# Fitting a nanobody to a putative nickel-responsive regulator

The surface this nanobody covers is made of two helical stretches and the edge of a neighbouring strand. It mixes greasy side chains, several lysines and exposed backbone. The target is a putative nickel-responsive regulator from the TACK group of archaea, and the sequence here may be just one domain of it. All structures and binding outcomes below come from computer prediction, and none has been measured in an experiment.

Target sequence: MPGVIRFGVSLPSDVAREFDEVISKVGYKNRSKAILDAVKSFLADLKWTMGGSERVVGSLSFLYDHGVKGLEDYLTDIEHGFRSIITAVLHIHVTDRICHKIIAVEGPAEEIKKLALKIASKKGVEQLKVNVATI

Starting nanobody: QVQLQESGGGLVQPGGSLRLSCAASGRIDPGDDMSWFRQAPGKEREFVATAGISPDNTFYADSVQGRFTVSRDNAKNTVYLQMNSLKPEDTAVYYCAIVSTIGGIVKVPYWGQGTQVTVSS

The predicted pose of the binder on its target:
């Protein structure tokens, strides 16, 4: 039987109260299971942000202002430069100025991180979310 | 709040070297990177290099790979950029930044004031 490690944590009381309320409503029977799931999710986020050679699959999702000068050309150039890891691109017009782009990716985590940094640092790009899993 | 102060910029001849540093005041979360960006005259700001808290967690823009080295002193909350084999196209204002990826959201909440690097004969 695998062993367990026990330790204590301190949280601001408002955060702890909200945590307990939400996990109860969702159906968690105890904090330990909920914390385990939260820790596993957090570890997955940390691993991809380390930018190693581990292969991942997933997506980058962001909004951008179509009217920002040069941004469309920049995004097009980035997509060409990263075509070895890009498997699909979805482009959605949300308003006359705002577009939603979803870029499906598969490849080394370090390449996905480079792509994300190039997109997120550009003026006119908002809400860049990276959702990846290891394979 | 985090404040970032770059130093080490200057005028250098092609083929020369410079070392930039950036000191952060305040707390940096362990999952955040300290990164370098640059903006050449008339161009958009572009990514140069980033350093995570682990020494092995570094990566670079293709244009600087093999010429620039980023490193980080976590005890001093300071990131460095060693720039070798400098070219005229490396001329830019170099900015230090904090990059957060917590929760899968990628953002750059803090920017430095920038330091000028000019590569000219």
């Amino acid at each position: 039987m695998p062993g367990v490690i026990r330790f204590g944590v301190s949280l601001p009381s408002d955060v702890a109260r909200e945590f307990d309320e939400v996990i109860s409503k969702v159906g968690y029977k105890n904090r330990s299971k909920a914390i385990l799931d939260a820790v596993k999710s957090f570890l997955a986020d940390l691993k991809w942000t380390m930018g190693g050679s581990e292969r991942v699959v997933g997506s980058l999702s962001f909004l951008y202002d179509h009217g920002v000068k040069g941004l469309e050309d920049y995004l097009t150039d980035i997509e060409h430069g990263f075509r070895s890891i890009i498997t699909a691109v979805l482009h959605i017009h949300v308003t006359d100025r705002i577009c939603h782009k979803i870029i499906a990716v598969e490849g080394p985590a370090e390449e996905i991180k480079k792509l994300a940094l190039k997109i997120a640092s550009k003026k006119g790009v908002e809400q860049l979310k990276v959702n990846v899993a290891t394979i | 709040q985090v404040q970032l102060q770059e130093s080490g910029g200057g005028l250098v001849q092609p083929g020369g070297s410079l070392r930039l540093s950036c000191a952060a005041s305040g707390r940096i979360d362990p999952g955040d990177d300290m990164s370098w960006f640059r903006q050449a005259p008339g161009k958009e700001r572009e990514f140069v290099a980033t350093a995570g808290i682990s020494p092995d967690n570094t990566f670079y823009a293709d244009s600087v790979q093999g010429r620039f080295t980023v490193s980080r002193d976590n005890a001093k909350n300071t990131v460095y950029l060693q720039m070798n084999s400098l070219k005229p196209e490396d001329t830019a204002v170099y900015y230090c930044a904090i990059v957060s990826t917590i929760g899968g959201i990628v953002k750059v909440p803090y920017w430095g004031q920038g330091t000028q690097v000019t590569v000219s004969s």

Residues are numbered sequentially along each chain, without an antibody numbering scheme. At the start, the binder's Phe47, Thr50 and Val99 gather around the target's Leu117, while binder Asp33 forms a salt bridge with target Lys113. In the CDR3 loop, Gly104 and Val106 make backbone hydrogen bonds to the target's Val130 and Leu128. Each round applies one or more swaps to the best design so far, called the reference, which is initially the starting nanobody.

Round 1. Swapping phenylalanine 59 to leucine in CDR2 and threonine 101 to serine in CDR3 makes predicted binding much stronger. Phe59 lay against the target's Lys113, Lys114 and Leu117; Leu59 keeps both lysines and trades Leu117 for Glu110. Ser101 only grazes target Trp48 and Thr49, whereas the threonine rested on Thr49. Elsewhere, the backbone of binder Tyr60 gains a hydrogen bond to target Lys114, and binder Trp111 meets target Ser121. The smaller side chains may let the nanobody settle differently, though this round cannot divide the credit. Both swaps enter the reference.

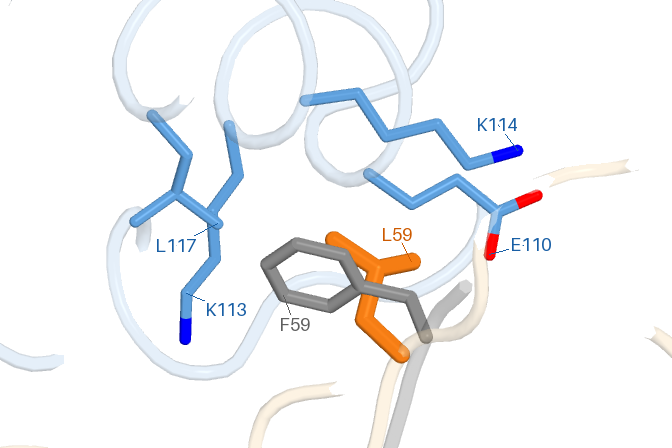
Phenylalanine 59 to leucine beside target Glu110, Lys113, Lys114 and Leu117, with the old side chain gray, the new one orange and target residues blue. Throughout, dashed lines are the polar contacts of just the one model drawn; the description keeps to bonds found in a majority of the models.

Round 2. With asparagine 57 to tryptophan and lysine 107 to isoleucine, the design ranks lower. Trp57 touches the target's Met50, as the asparagine did, so the large ring finds no new partner. Position 107 has no lasting contact with the target before or after. The contacts don't explain the loss, and neither swap is kept.

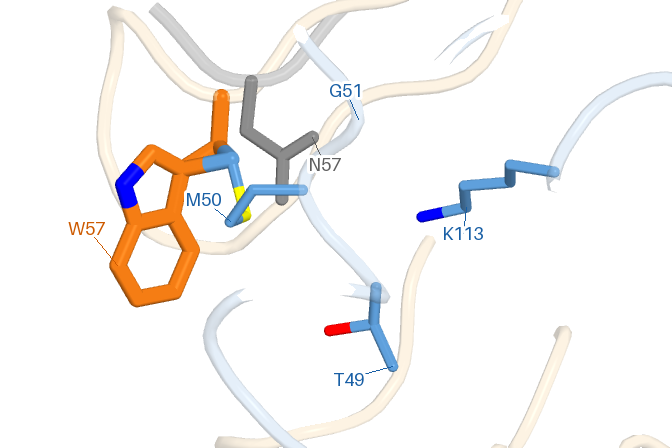
Asparagine 57 to tryptophan, with target Thr49, Met50, Gly51 and Lys113.

Round 3. Changing glycine 31 to isoleucine in CDR1 and isoleucine 105 to tyrosine in CDR3 is predicted to be beneficial. Gly31 hardly reached the target's Leu46, and Ile31 now sets a hydrophobic side chain against it. Tyr105 keeps the isoleucine's contact with target Lys129 and extends to Gln127. A ring with a polar tip plausibly suits these long, polar-ended neighbours. Either swap or both could be responsible, and the pair is carried forward.

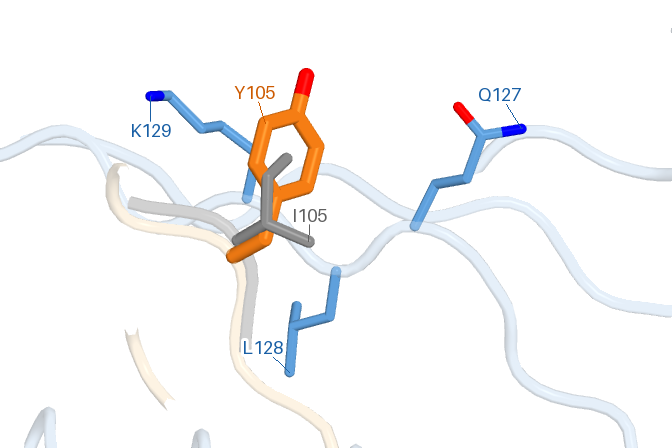
Isoleucine 105 to tyrosine, with target Gln127, Leu128 and Lys129.

Round 4. Asparagine 57 to tyrosine, on its own, is predicted to be neutral. Both side chains lie against the target's Met50. Aromatic rings often pair well with methionine, but here the ring offers no evident advantage, and the reference keeps Asn57.

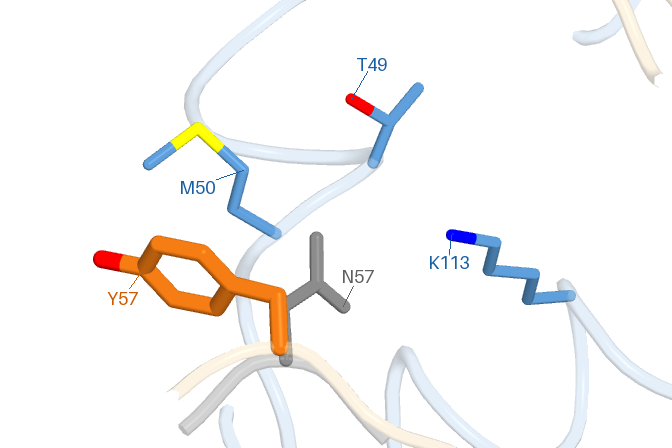
Asparagine 57 to tyrosine, with target Thr49, Met50 and Lys113.

Round 5. Predicted affinity falls with leucine 59 to phenylalanine and serine 101 to isoleucine. The ring at 59 keeps target Glu110 and Lys113 but exchanges Lys114 for Gly51. Ile101 makes fuller contact with target Thr49 than the serine did, while binder Val106 loses target Trp48. The added bulk may shift the fit, though either swap could be the cause. The reference is unchanged.

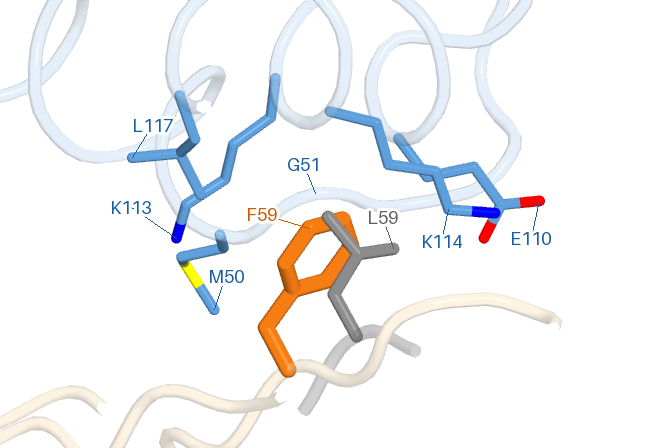
Leucine 59 to phenylalanine, with target Met50, Gly51, Glu110, Lys113, Lys114 and Leu117.

Round 6. Valine 106 to tyrosine leaves predicted binding about the same. Val106 sits among the target's Trp48, Ala120 and Leu128. The tyrosine keeps Trp48, Leu128 and the backbone bond to Leu128, and reaches Ala116 and Val130 in place of Ala120. Binder Ile31 gains target Phe42, while binder Val108 loses target Ser121. This hydrophobic patch seems to accept a larger residue without rewarding it, and the valine stays.

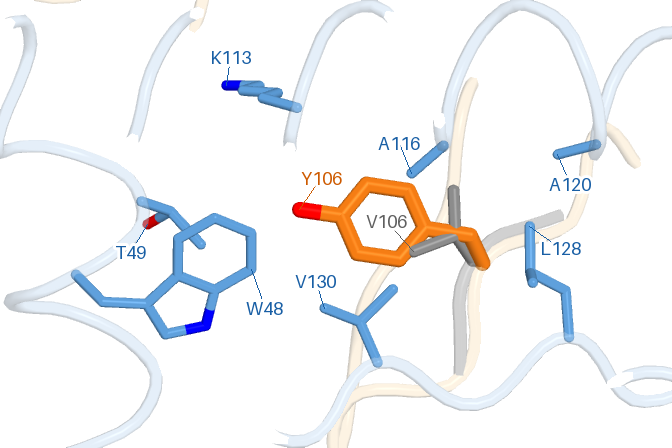
Valine 106 to tyrosine, with target Trp48, Thr49, Lys113, Ala116, Ala120, Leu128 and Val130.

Round 7. Combining leucine 59 to phenylalanine with tyrosine 105 to isoleucine is predicted to weaken binding greatly. Phe59 leaves the target's Lys114 and picks up Met50 and Gly51. Lys114 also loses its hydrogen bond to the backbone of binder Tyr60 and its salt bridge with binder Asp62. Ile105 gives up target Gln127 and only brushes Leu128 and Lys129. Binder Asn57 gains a hydrogen bond to the backbone of target Thr49, but this apparently cannot offset loosening in two places. Both swaps are dropped.

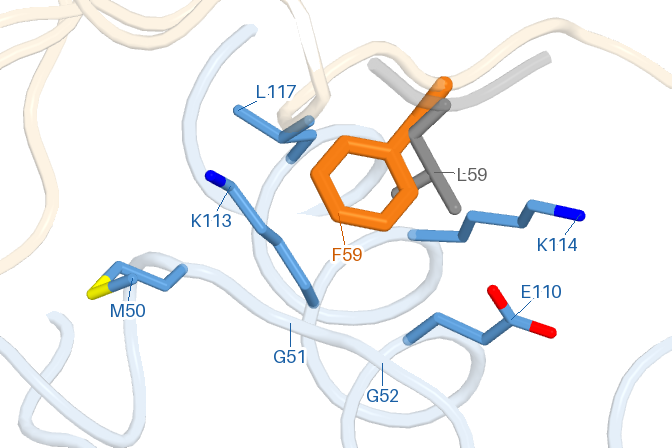
Leucine 59 to phenylalanine, with target Met50, Gly51, Gly52, Glu110, Lys113, Lys114 and Leu117.

Round 8. Proline 30 to arginine, together with leucine 59 to phenylalanine, ranks lower. Neither residue at 30 holds on to the target. Phe59 this time keeps target Glu110, Lys113 and Lys114 and adds Leu117, so lost contacts cannot account for the result. The reference stands.

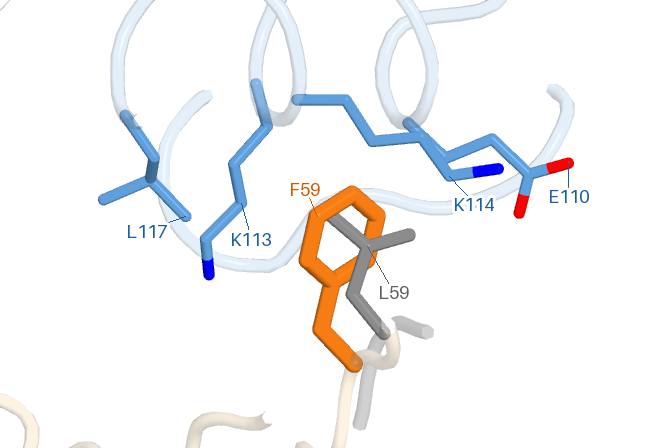
Leucine 59 to phenylalanine, with target Glu110, Lys113, Lys114 and Leu117.

Round 9. Predicted binding is weaker after leucine 59 to methionine and glycine 103 to alanine. Met59 meets the same target residues as leucine: Glu110, Lys113 and Lys114. Ala103 preserves the backbone hydrogen bond to target Lys129. With the partners unchanged, the cause is unclear; methionine's flexibility or alanine's more restricted backbone might carry a cost. Neither is adopted.

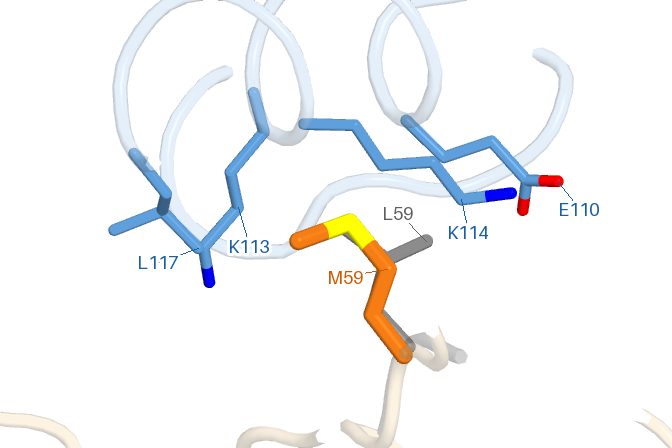
Leucine 59 to methionine, with target Glu110, Lys113, Lys114 and Leu117.

Round 10. Swapping glycine 103 to arginine and glycine 104 to tyrosine is predicted to be strongly deleterious. Arg103 loses the backbone bond to target Lys129 and only skims Asp45. Tyr104 retains the backbone bond to target Val130 and adds side-chain contact there, while binder Val108 loses target Ser121. Glycine allows tight turns and close approach, which these large residues may hinder. The reference keeps both glycines.

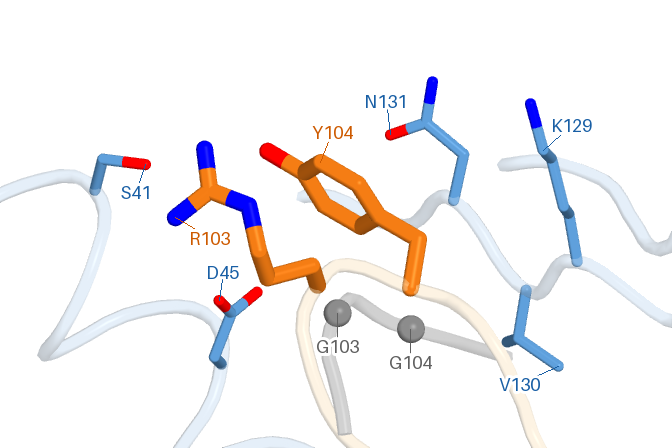
Glycine 103 to arginine and glycine 104 to tyrosine, with target Ser41, Asp45, Lys129, Val130 and Asn131.

Round 11. Leucine 59 to phenylalanine, with no other swap, ranks lower. The ring touches target Glu110 and Lys113 but misses Lys114. This isolates a preference for leucine and suggests that position 59 contributed to the gain in round 1. Phenylalanine's partners vary from round to round, so a general difference in fit is a likelier reason than any single lost contact. Leu59 remains.

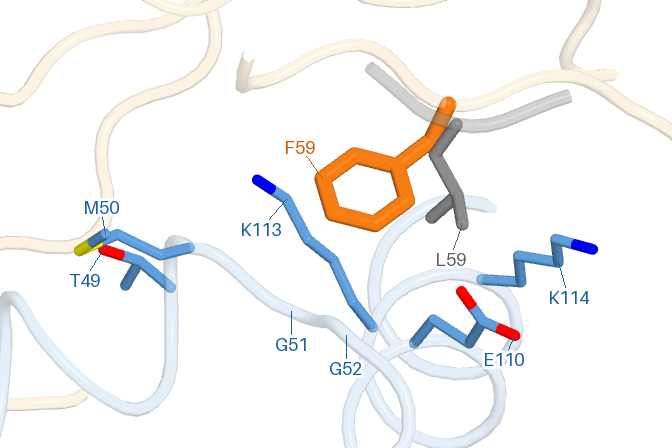
Leucine 59 to phenylalanine, with target Thr49, Met50, Gly51, Gly52, Glu110, Lys113 and Lys114.

Round 12. With glycine 103 to proline and tyrosine 105 to phenylalanine, predicted affinity falls. Pro103 still bonds through its backbone to target Lys129, and Phe105 still lies on target Gln127 and Lys129. The contacts give no explanation, though proline's rigidity and the missing hydroxyl are both candidates. The pair is set aside.

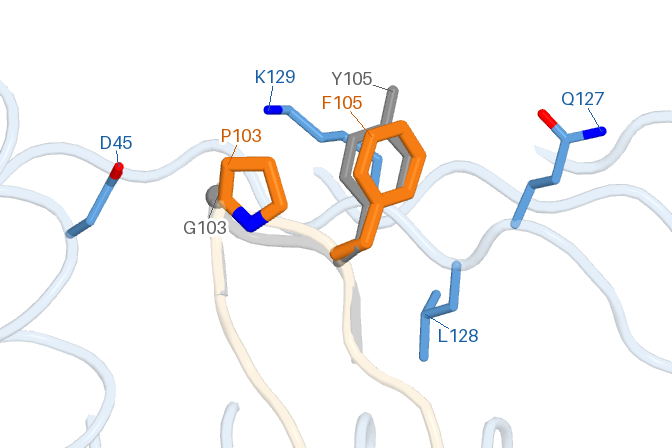
Glycine 103 to proline and tyrosine 105 to phenylalanine, with target Asp45, Gln127, Leu128 and Lys129.

Round 13. Serine 101 to valine ranks about level with the reference. The serine only grazed target Thr49, whereas valine rests on both Trp48 and Thr49. The backbones of binder Gly103 and Gly104 gain hydrogen bonds to target Asp45, and binder Val108 loses target Ser121. Extra contact brings no net predicted gain here, so Ser101 is retained.

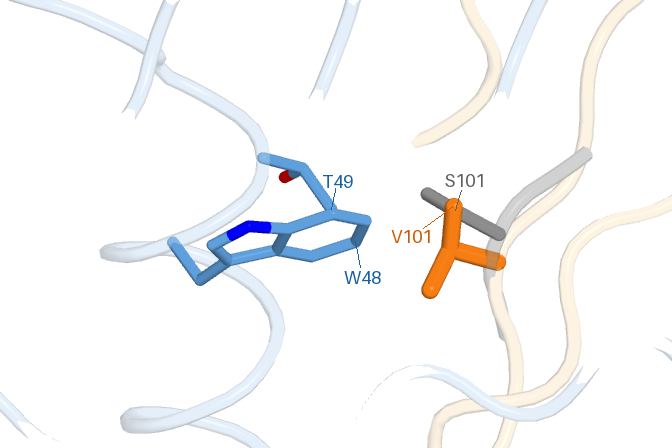
Serine 101 to valine, with target Trp48 and Thr49.

Round 14. The design ranks far lower with glycine 103 to phenylalanine and tyrosine 105 to threonine. Phe103 loses the backbone bond to target Lys129 and scarcely meets Asp45, while Thr105 has no consistent partner. Further along the binder, Val106 loses target Trp48, and Val108 loses target Ala120 and Ser121. Much of CDR3 appears to be dislodged, and both swaps are discarded.

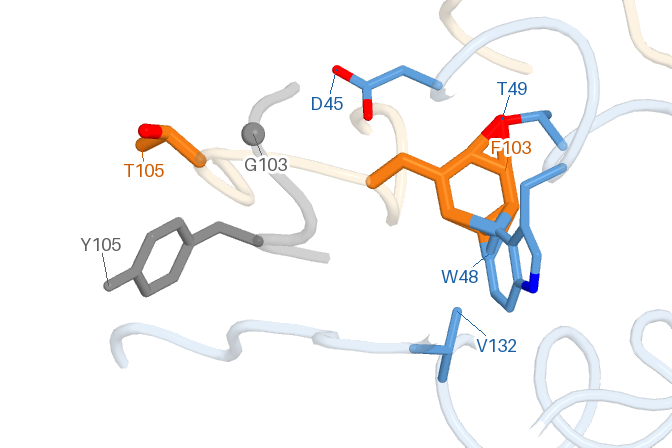
Glycine 103 to phenylalanine and tyrosine 105 to threonine, with the old binder laid onto the new pose beside target Asp45, Trp48, Thr49 and Val132.

Round 15. Asparagine 57 to tyrosine plus leucine 59 to phenylalanine is predicted to weaken binding. Tyr57 stays on target Met50, and Phe59 keeps both target lysines while exchanging Glu110 for Leu117. Since Tyr57 alone was predicted to be neutral and Phe59 alone deleterious, the phenylalanine is the likelier cause. The reference holds.

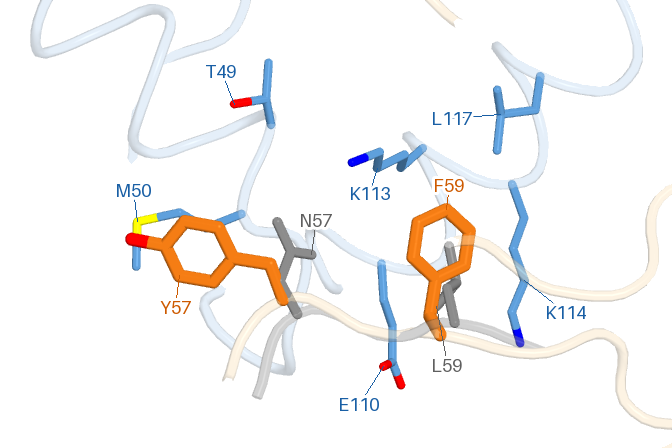
Asparagine 57 to tyrosine and leucine 59 to phenylalanine, with target Thr49, Met50, Glu110, Lys113, Lys114 and Leu117.

Round 16. Glycine 104 to tryptophan makes predicted binding much weaker. The backbone bond to target Val130 survives, and the ring adds contacts with Asp45, Lys129 and Asn131. Those additions don't explain the drop, but a bulky residue may strain the loop or crowd polar groups at the strand edge. That would also fit the tyrosine in round 10. Gly104 stays.

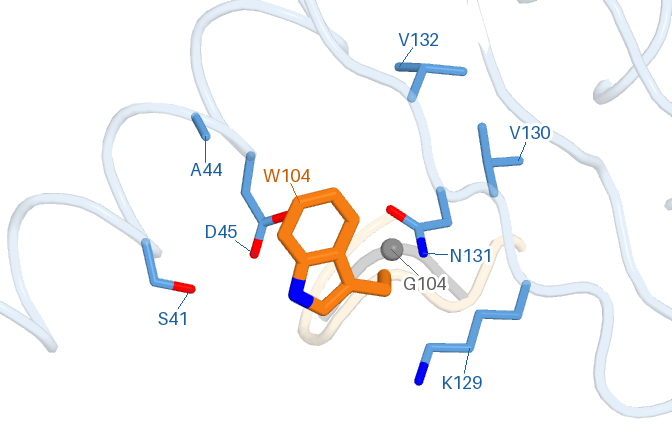
Glycine 104 to tryptophan, with target Ser41, Ala44, Asp45, Lys129, Val130, Asn131 and Val132.

Round 17. Predicted affinity rises with isoleucine 31 to arginine. Ile31 touched the target's Leu46; Arg31 keeps that contact, reaches Phe42 and forms a salt bridge with Asp45. Arginine probably suits this spot because its long stem can cover hydrophobic residues while its positive tip meets the acid. Binder Ser101 also gains a hydrogen bond to target Trp48, and the backbone of binder Gly103 gains one to Asp45. This design becomes the reference.

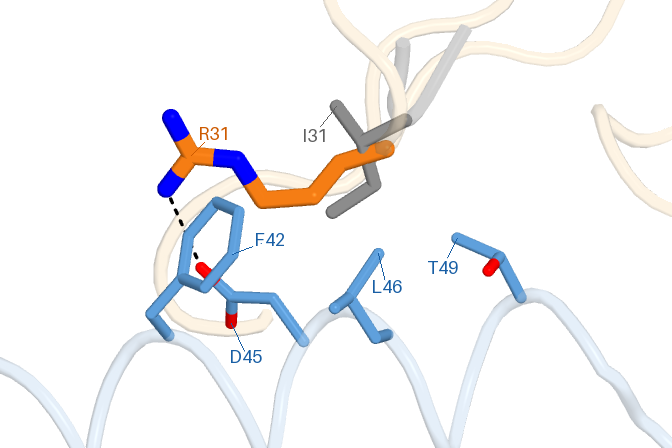
Isoleucine 31 to arginine, with target Phe42, Asp45, Leu46 and Thr49.

The best design overall is the one from round 17, with Arg31, Leu59, Ser101 and Tyr105 as its differences from the start. It ranks far higher than the starting nanobody, although its modelled interface is only moderately confident.

Final nanobody: QVQLQESGGGLVQPGGSLRLSCAASGRIDPRDDMSWFRQAPGKEREFVATAGISPDNTLYADSVQGRFTVSRDNAKNTVYLQMNSLKPEDTAVYYCAIVSSIGGYVKVPYWGQGTQVTVSS

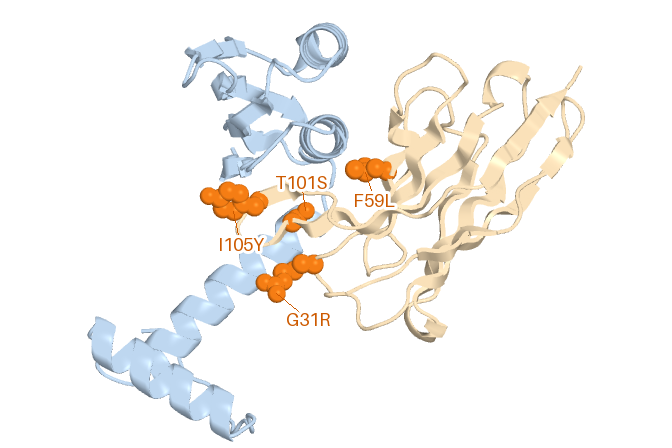
The whole final complex, with the target pale blue, the binder pale orange and side chains that differ from the start as orange spheres.

So what does this target want from a binder? The predictions favor arginine at binder position 31, spanning the target's Phe42, Asp45 and Leu46. At 59 they favor leucine over phenylalanine, beside target Glu110, Lys113 and Lys114. Around that leucine, binder Asp33 and Asp62 form salt bridges with those lysines, and binder Phe47, Thr50 and Val99 cover target Leu117. These supporting positions were never varied, so their role rests on modelled contacts alone.

In CDR3, the predictions favor a loop that lies close along the target's strand, with backbone bonds to Leu128, Lys129 and Val130. That means glycine at binder position 104, probably glycine at 103, and probably tyrosine at 105 over target Gln127 and Lys129; the last two positions were only changed alongside others. There is more latitude at binder position 106, where valine or tyrosine covers the hydrophobic patch, at 101, where serine or valine serves, and at 57, where asparagine and tyrosine rank alike. The predictions argue against phenylalanine at 59 and bulky residues in place of the paired CDR3 glycines, even when the larger side chain touches more of the target.